Designing a minibinder against a Saganbacteria PIN domain protein

The target is a PIN domain-containing protein from Saganbacteria.

Target sequence: MDLKAYRSVALDTMVFIHLFEGSAAFTGKISKLFREIEKGAINGVTTVITISEILAKPLAEQNIELADEYKNVINGFPHLRVQEINQHIAVAAAALKAKYSIRLPDALQIAGGIYSGAQAFVTNDKQLRLVEEIKIILLDKL

Starting binder sequence: DEDEEEEELLAAIERLVNAIIARRRRNPDDDDDDELVAELKRLLRRAGAGASVDAVGEMPNAVLRVMVRRLRRRRRQQ

Here is the predicted structure of the unmutated complex.
Amino acid sequence: MDLKAYRSVALDTMVFIHLFEGSAAFTGKISKLFREIEKGAINGVTTVITISEILAKPLAEQNIELADEYKNVINGFPHLRVQEINQHIAVAAAALKAKYSIRLPDALQIAGGIYSGAQAFVTNDKQLRLVEEIKIILLDKL
Amino acid sequence: DEDEEEEELLAAIERLVNAIIARRRRNPDDDDDDELVAELKRLLRRAGAGASVDAVGEMPNAVLRVMVRRLRRRRRQQ
């Protein structure tokens, strides 16, 4: 799939986990996507939910240096916006959760992506494909 | 000395990563140099770097730098 058809794509936490920690199935596709974001060919969006979720494992392992590295890479990555959660996003997430019975962190990520102007939401969670408010792109289909 | 051999390996990995990044800055639309990427993969396999090795030619600059820092932290903890 050619994501360059989209000016801006939202990315859930698992995309970043695969980026940093690797995945036999997805590392090549995700690395290529982030190279396009780095070049500015596609804008990336995620929310601060990603920050909390990606840091949990290194912090549980008392690896503060790695946690700081992940945070710094995400916050400094060219053409990648980290959207804060505001009331507009919180309300939209509640509506998504009520409509689709998805987990609240997923609803916040999707709502944050929409709020930031993302045209698609990239995830490996097949249950999210039911969401109609934004195009859901599965990592399998990249 | 096994410590000196590992430090030389990590230094060579870091030099190759820096060369790849520098070439990307000069020629941002070009593909990476196949020889540099092949040598980086070879050295990363010697260092035991794991699942990401096959994708290094497609990794963004910041991720390549994280990879080098992870390898150096692993060495310091040993």

None of these binders was made or assayed, and all structures and effects on binding are computed predictions.

The first candidate carried Val66Leu, in the binder's third helix. The starting design had no reliable docked position, so the valine's contacts were unknown. The substitution was predicted to boost binding and was kept. Leu66 settled against the target's Phe20, Glu69 and Tyr70, suggesting that its longer hydrophobic side chain reached an aromatic patch that could anchor the binder.

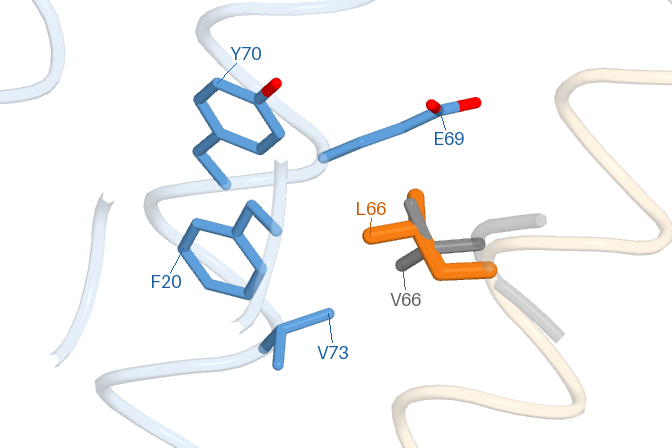
Val66Leu beside target Phe20, Glu69, Tyr70 and Val73, with the old side chain gray, the new one orange and target residues blue. The close-ups each come from a single predicted structure, whose polar contacts are dashed; the text counts only contacts that most of the models share.

One helical turn along came Arg70Lys. The arginine had hydrogen-bonded to the backbone of target Phe20 and touched target Leu66. This candidate was expected to be a stronger binder and became the best design so far. Lysine retained the backbone bond while lying against target Tyr70 and hydrogen-bonding to it. Its compact amino group may fit there more easily than arginine's broad tip.

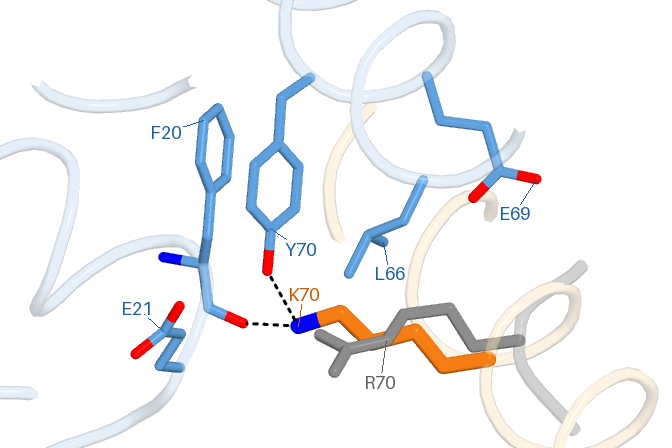
Arg70Lys near target Phe20, Leu66 and Tyr70.

The next candidate combined Ala51Val, Val63Ile and Arg69Ser. Ala51, in a loop, had no lasting contact, while in the third helix Val63 touched target Leu19 and Arg69 rested against target Glu69. The set was predicted to stabilize the complex and was carried forward. On the target, Val51 now met Gly22, Ile63 reached Phe20 as well as Leu19, and Ser69 hydrogen-bonded to Glu69. Fuller hydrophobic coverage and the new bond could both have contributed, but their effects were not separated.

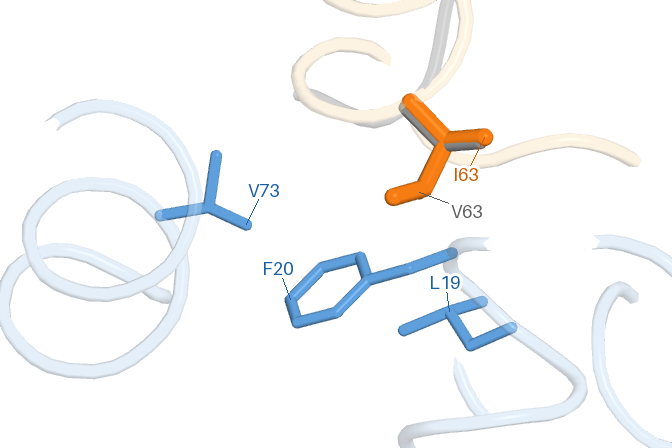
Val63Ile beside target Leu19, Phe20 and Val73.

Ala55Val enlarged a binder loop residue that touched target Thr27. Predicted binding was about the same, and alanine stayed. The valine reached target Gly28 too, but binder Val51 lost its contact with target Gly22, so one small gain may have offset one small loss.

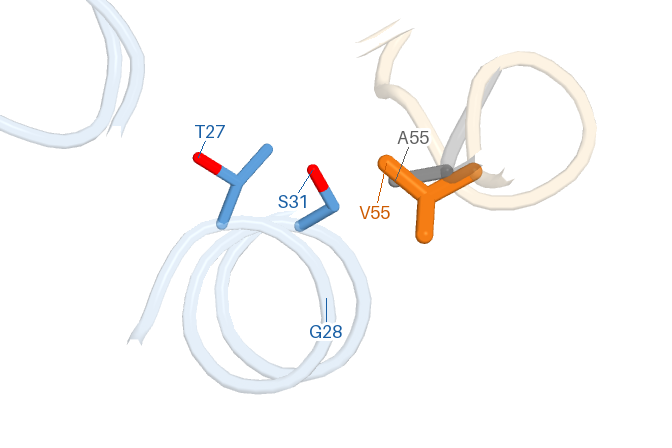
Ala55Val near target Thr27, Gly28 and Ser31.

Ile63Leu, Lys70Trp and Arg73Asn then altered the third helix together. Ile63 had covered target Leu19 and Phe20, Lys70 had bonded to target Phe20 and Tyr70, and Arg73 had formed salt bridges with target Glu65 and Glu69. The combination was predicted to diminish binding sharply and was dropped. The binder no longer docked convincingly. Removing two positive charges beside an acidic patch and adding a bulky ring were plausible causes, though no single substitution could be blamed.

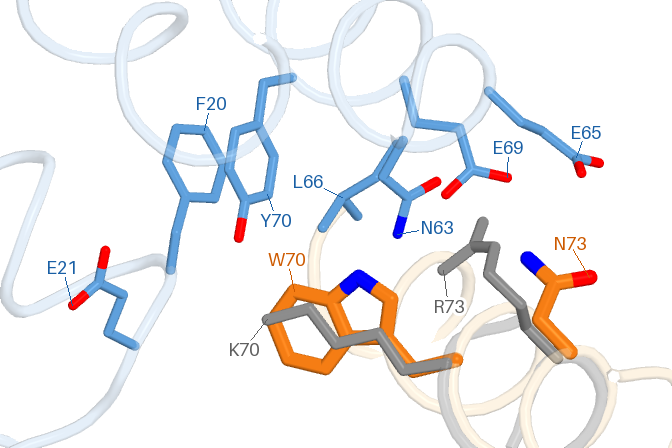
Lys70Trp and Arg73Asn near target Phe20, Glu65, Glu69 and Tyr70.

In the binder's first helix, Arg24Val replaced an arginine that lay against target Arg35, close to its like charge. The result was a poorer predicted binder, so Arg24 remained. Valine only grazed Arg35. Contact from the long side chain was apparently worth more than relief from repulsion, and valine's low helix propensity may have added to the cost.

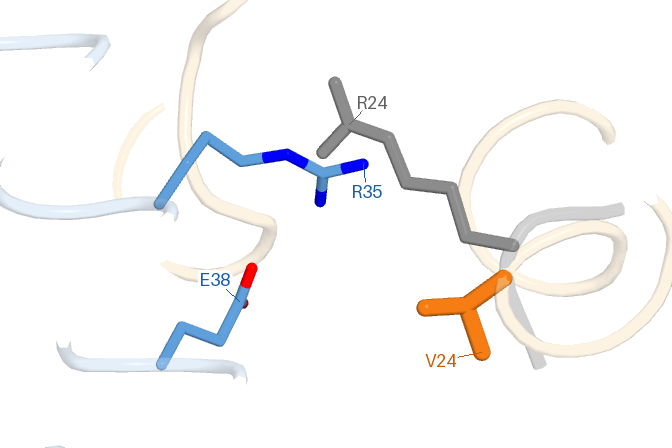
Arg24Val near target Arg35 and Glu38.

Another candidate joined Val51Arg, Ala62Leu and Ile63Met. On the target, Val51 had touched Gly22, Ala62 had met Val73 and Phe77, and Ile63 had covered Leu19 and Phe20. These substitutions were expected to hurt binding badly and were discarded. Arg51 found no steady partner, whereas Leu62 and Met63 kept their predecessors' neighbors. Elsewhere, binder Glu58 lost its salt bridge to target Lys32, and binder Lys70 stopped lying against target Tyr70. Longer side chains may have shifted the helix, although the contacts did not reveal which mattered.

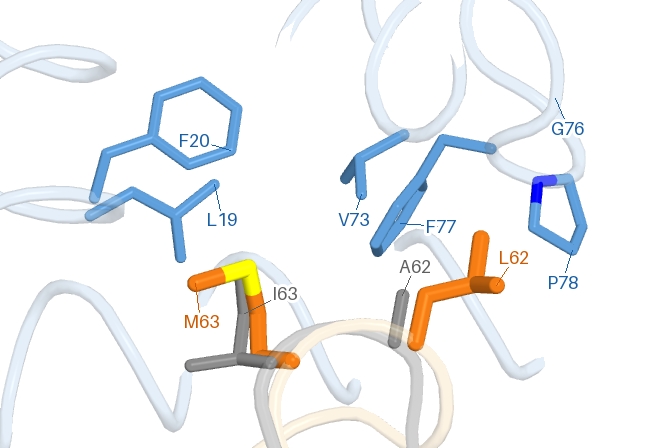
Ala62Leu and Ile63Met beside target Leu19, Phe20, Val73 and Phe77.

Ser52Asp, Gly57Pro and Glu58Val all fell in the loop before the third helix. Ser52 had hydrogen-bonded to target Thr27, Gly57 had no steady contact, and Glu58 had paired with target Lys32. This candidate was a better predicted binder and became the best design so far. Asp52 touched Thr27 without the hydrogen bond, Pro57 remained out of contact, and Val58 rested against target Ser31 and Lys32.

The changes also reached another binder loop, where the Pro28 backbone gained a hydrogen bond to target Arg35, and Asp29 and Asp31 gained salt bridges to target Lys39 and Arg35, respectively. Meanwhile, binder Val51 left target Gly22 and binder Pro60 left Arg35. The new proline may have stiffened its loop and helped reposition the binder, but the benefit could be assigned only to the whole set.

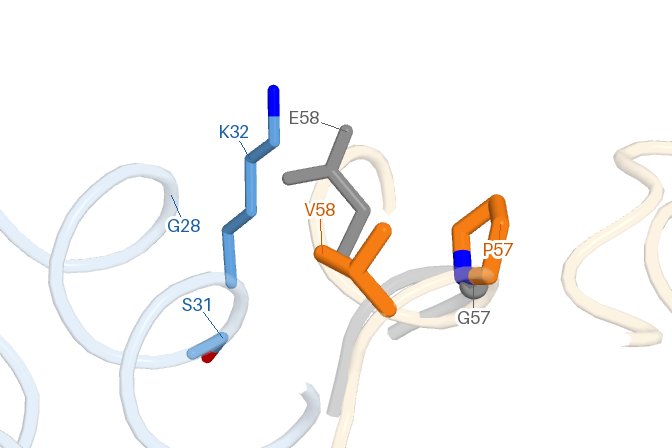
Glu58Val and Gly57Pro near target Gly28, Ser31 and Lys32.

Leu66Ala shortened the binder side chain that lay against target Phe20, Glu69 and Tyr70. It was predicted to destabilize the complex greatly, and leucine was retained. Alanine made only glancing contact with Glu69, and binder Ser69 and Lys70 lost their hydrogen bonds to target Glu69 and Tyr70. Together with the earlier comparison to valine, this suggested that leucine's reach both filled the aromatic patch and held its polar neighbors in place.

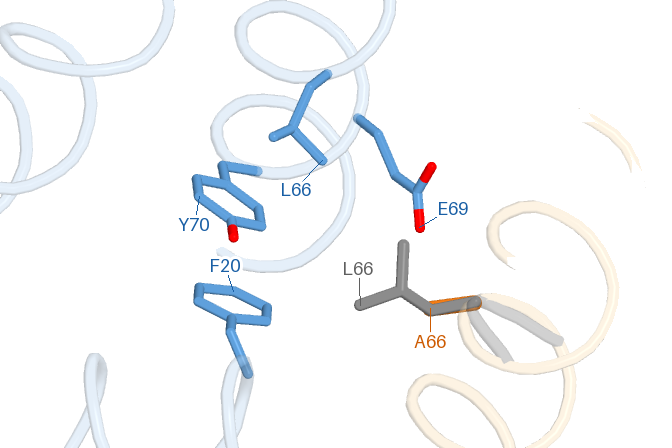
Leu66Ala beside target Phe20, Glu69 and Tyr70.

Pro60Gly, Arg73Lys and Arg76Leu came next. Pro60, just before the third helix, had nestled against target Ser31, Phe34 and Phe77. Within the helix, Arg73 had paired with target Glu65 and Glu69, and Arg76 with Glu65. The candidate was expected to be a much weaker binder and was set aside. It had no dependable binding position. Glycine would remove proline's rigidity and nonpolar surface, and leucine could not form a salt bridge, so the result said little about lysine at position 73.

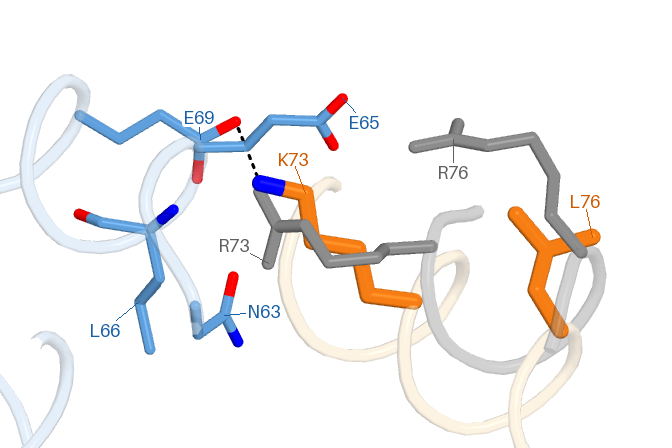
Arg73Lys and Arg76Leu near target Glu65, Leu66 and Glu69.

A further candidate carried Pro60Ala, Leu66Asn and Lys70Tyr. Among their target contacts, Pro60 had touched Phe34 and Phe77, Leu66 had covered Phe20 and Tyr70, and Lys70 had hydrogen-bonded to that same pair. Predicted binding fell steeply, and none was kept. The binder could not be placed with confidence. Polar asparagine was probably ill suited to the aromatic patch, though the other substitutions might also have disrupted the fit.

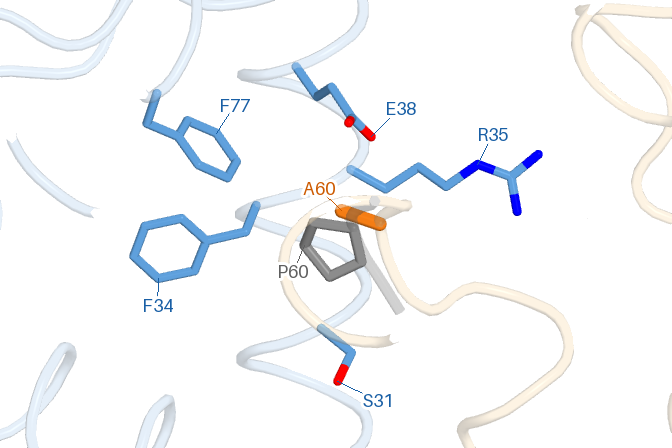
Pro60Ala near target Ser31, Phe34 and Phe77.

Met67His changed a third-helix residue with no persistent target contact. It was expected neither to help nor to hurt appreciably, and methionine stayed. Histidine found no partner either, presumably because this position lay outside the interface despite its engaged neighbor.

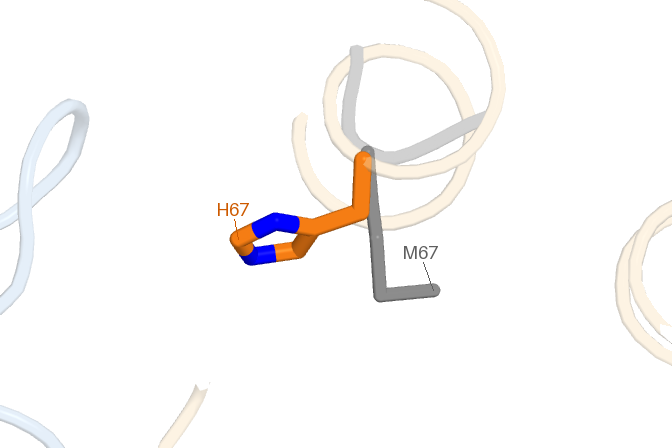
Met67His, with no target residue close enough to be drawn.

Asp29Asn neutralized a binder loop residue that had formed a salt bridge with target Lys39. Predicted stability changed little, so the aspartate was retained. Asparagine still touched Lys39, and the backbone of binder Asp30 gained a hydrogen bond to target Arg35, perhaps compensating for the lost charge pair.

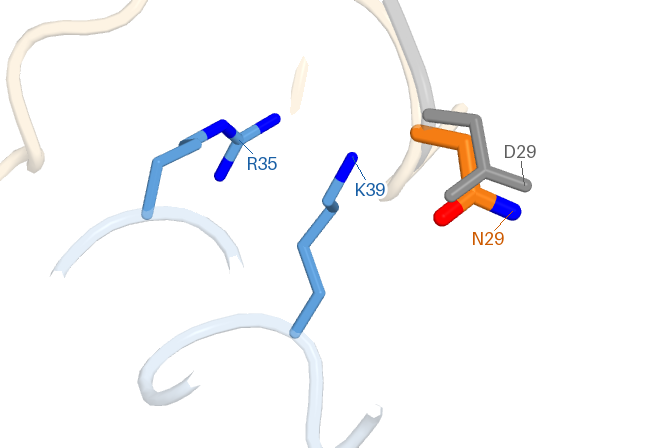
Asp29Asn near target Arg35 and Lys39.

Asp3Gly, near the start of the binder's first helix, replaced a residue with no steady target contact. The candidate was a comparable predicted binder and was not adopted. Glycine also stayed clear of the target, and any loosening of the helix end seemed to matter little.

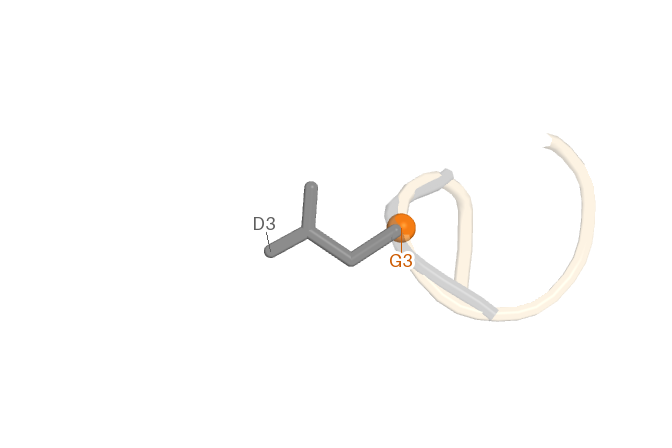
Asp3Gly, with no target residue near enough to be shown.

Asp30Thr, Ala62Gly and Leu66Ala were tried together. Asp30, in a loop, had merely brushed target Arg35, while in the third helix Ala62 touched target Phe77 and Leu66 met target Phe20, Glu69 and Tyr70. The set was predicted to diminish binding severely and was rejected. No reliable docked arrangement emerged. Leu66Ala had already been costly alone and could account for much of this, while glycine may have weakened the helix further.

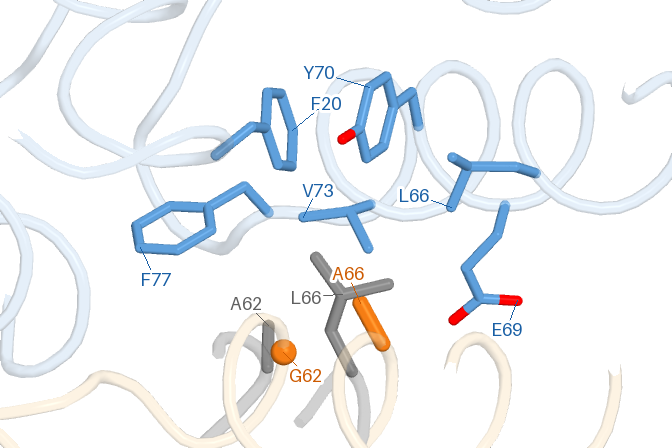
Leu66Ala and Ala62Gly near target Phe20, Tyr70, Val73 and Phe77.

Asp31Asn removed the charge from a binder loop residue that formed salt bridges with target Arg35 and Lys39, while sitting near the like charge of target Glu36. The substitution was expected to hurt binding, and Asp31 stayed. Asparagine held no lasting target contact. Since the two side chains are similar in size, attraction to the basic pair probably secured this position and outweighed repulsion from Glu36.

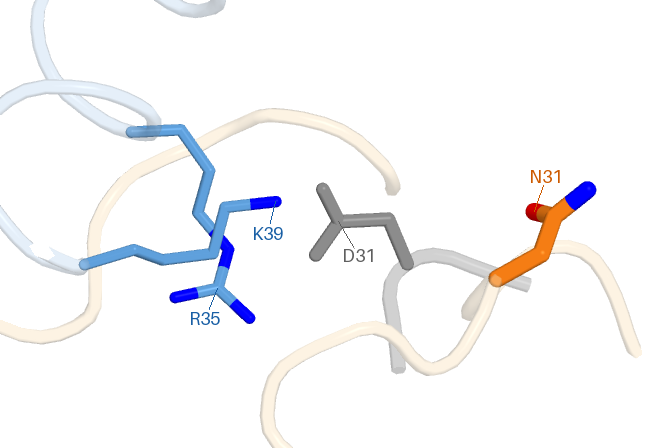
Asp31Asn near target Arg35 and Lys39.

The best design overall carried Ala51Val, Ser52Asp, Gly57Pro, Glu58Val, Val63Ile, Val66Leu, Arg69Ser and Arg70Lys. It had a confidently modelled interface and was a far better predicted binder than the starting design.

Final binder sequence: DEDEEEEELLAAIERLVNAIIARRRRNPDDDDDDELVAELKRLLRRAGAGVDVDAVPVMPNAILRLMVSKLRRRRRQQ

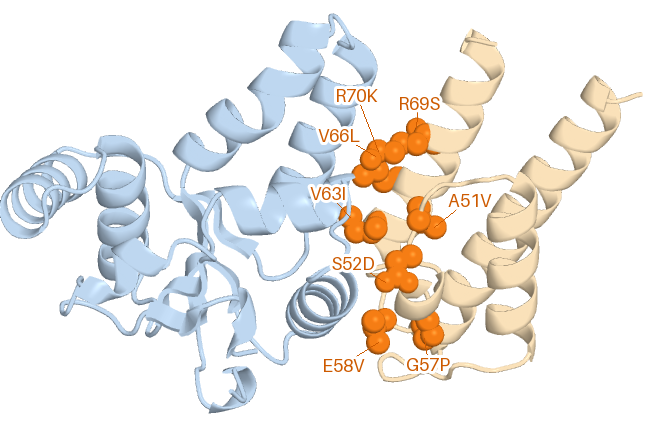
The whole final complex, with the target pale blue, the binder pale orange and side chains that differ from the start shown as orange spheres.

For this target, the predictions favor a helix with a hydrophobic center and polar support. The clearest requirements are leucine at binder position 66, against target Phe20 and Tyr70, and lysine at 70, hydrogen-bonding to both. The favored design also places binder Ile63 over target Leu19 and Phe20, Pro60 and Ala62 at target Phe77, and Ser69, Arg73 and Arg76 along the acidic patch of target Glu65 and Glu69. Those positions were varied only in combinations, so their individual preferences are less certain.

At the basic patch of target Arg35 and Lys39, the predictions favor a negative charge at binder position 31 and the long arginine at 24, while the charge at 29 appears dispensable. They argue against shrinking binder Leu66 or Arg24, neutralizing Asp31, or replacing several of the helix's contact residues with side chains of different size or charge. Substitutions at binder positions 3, 55 and 67 offered no predicted gain.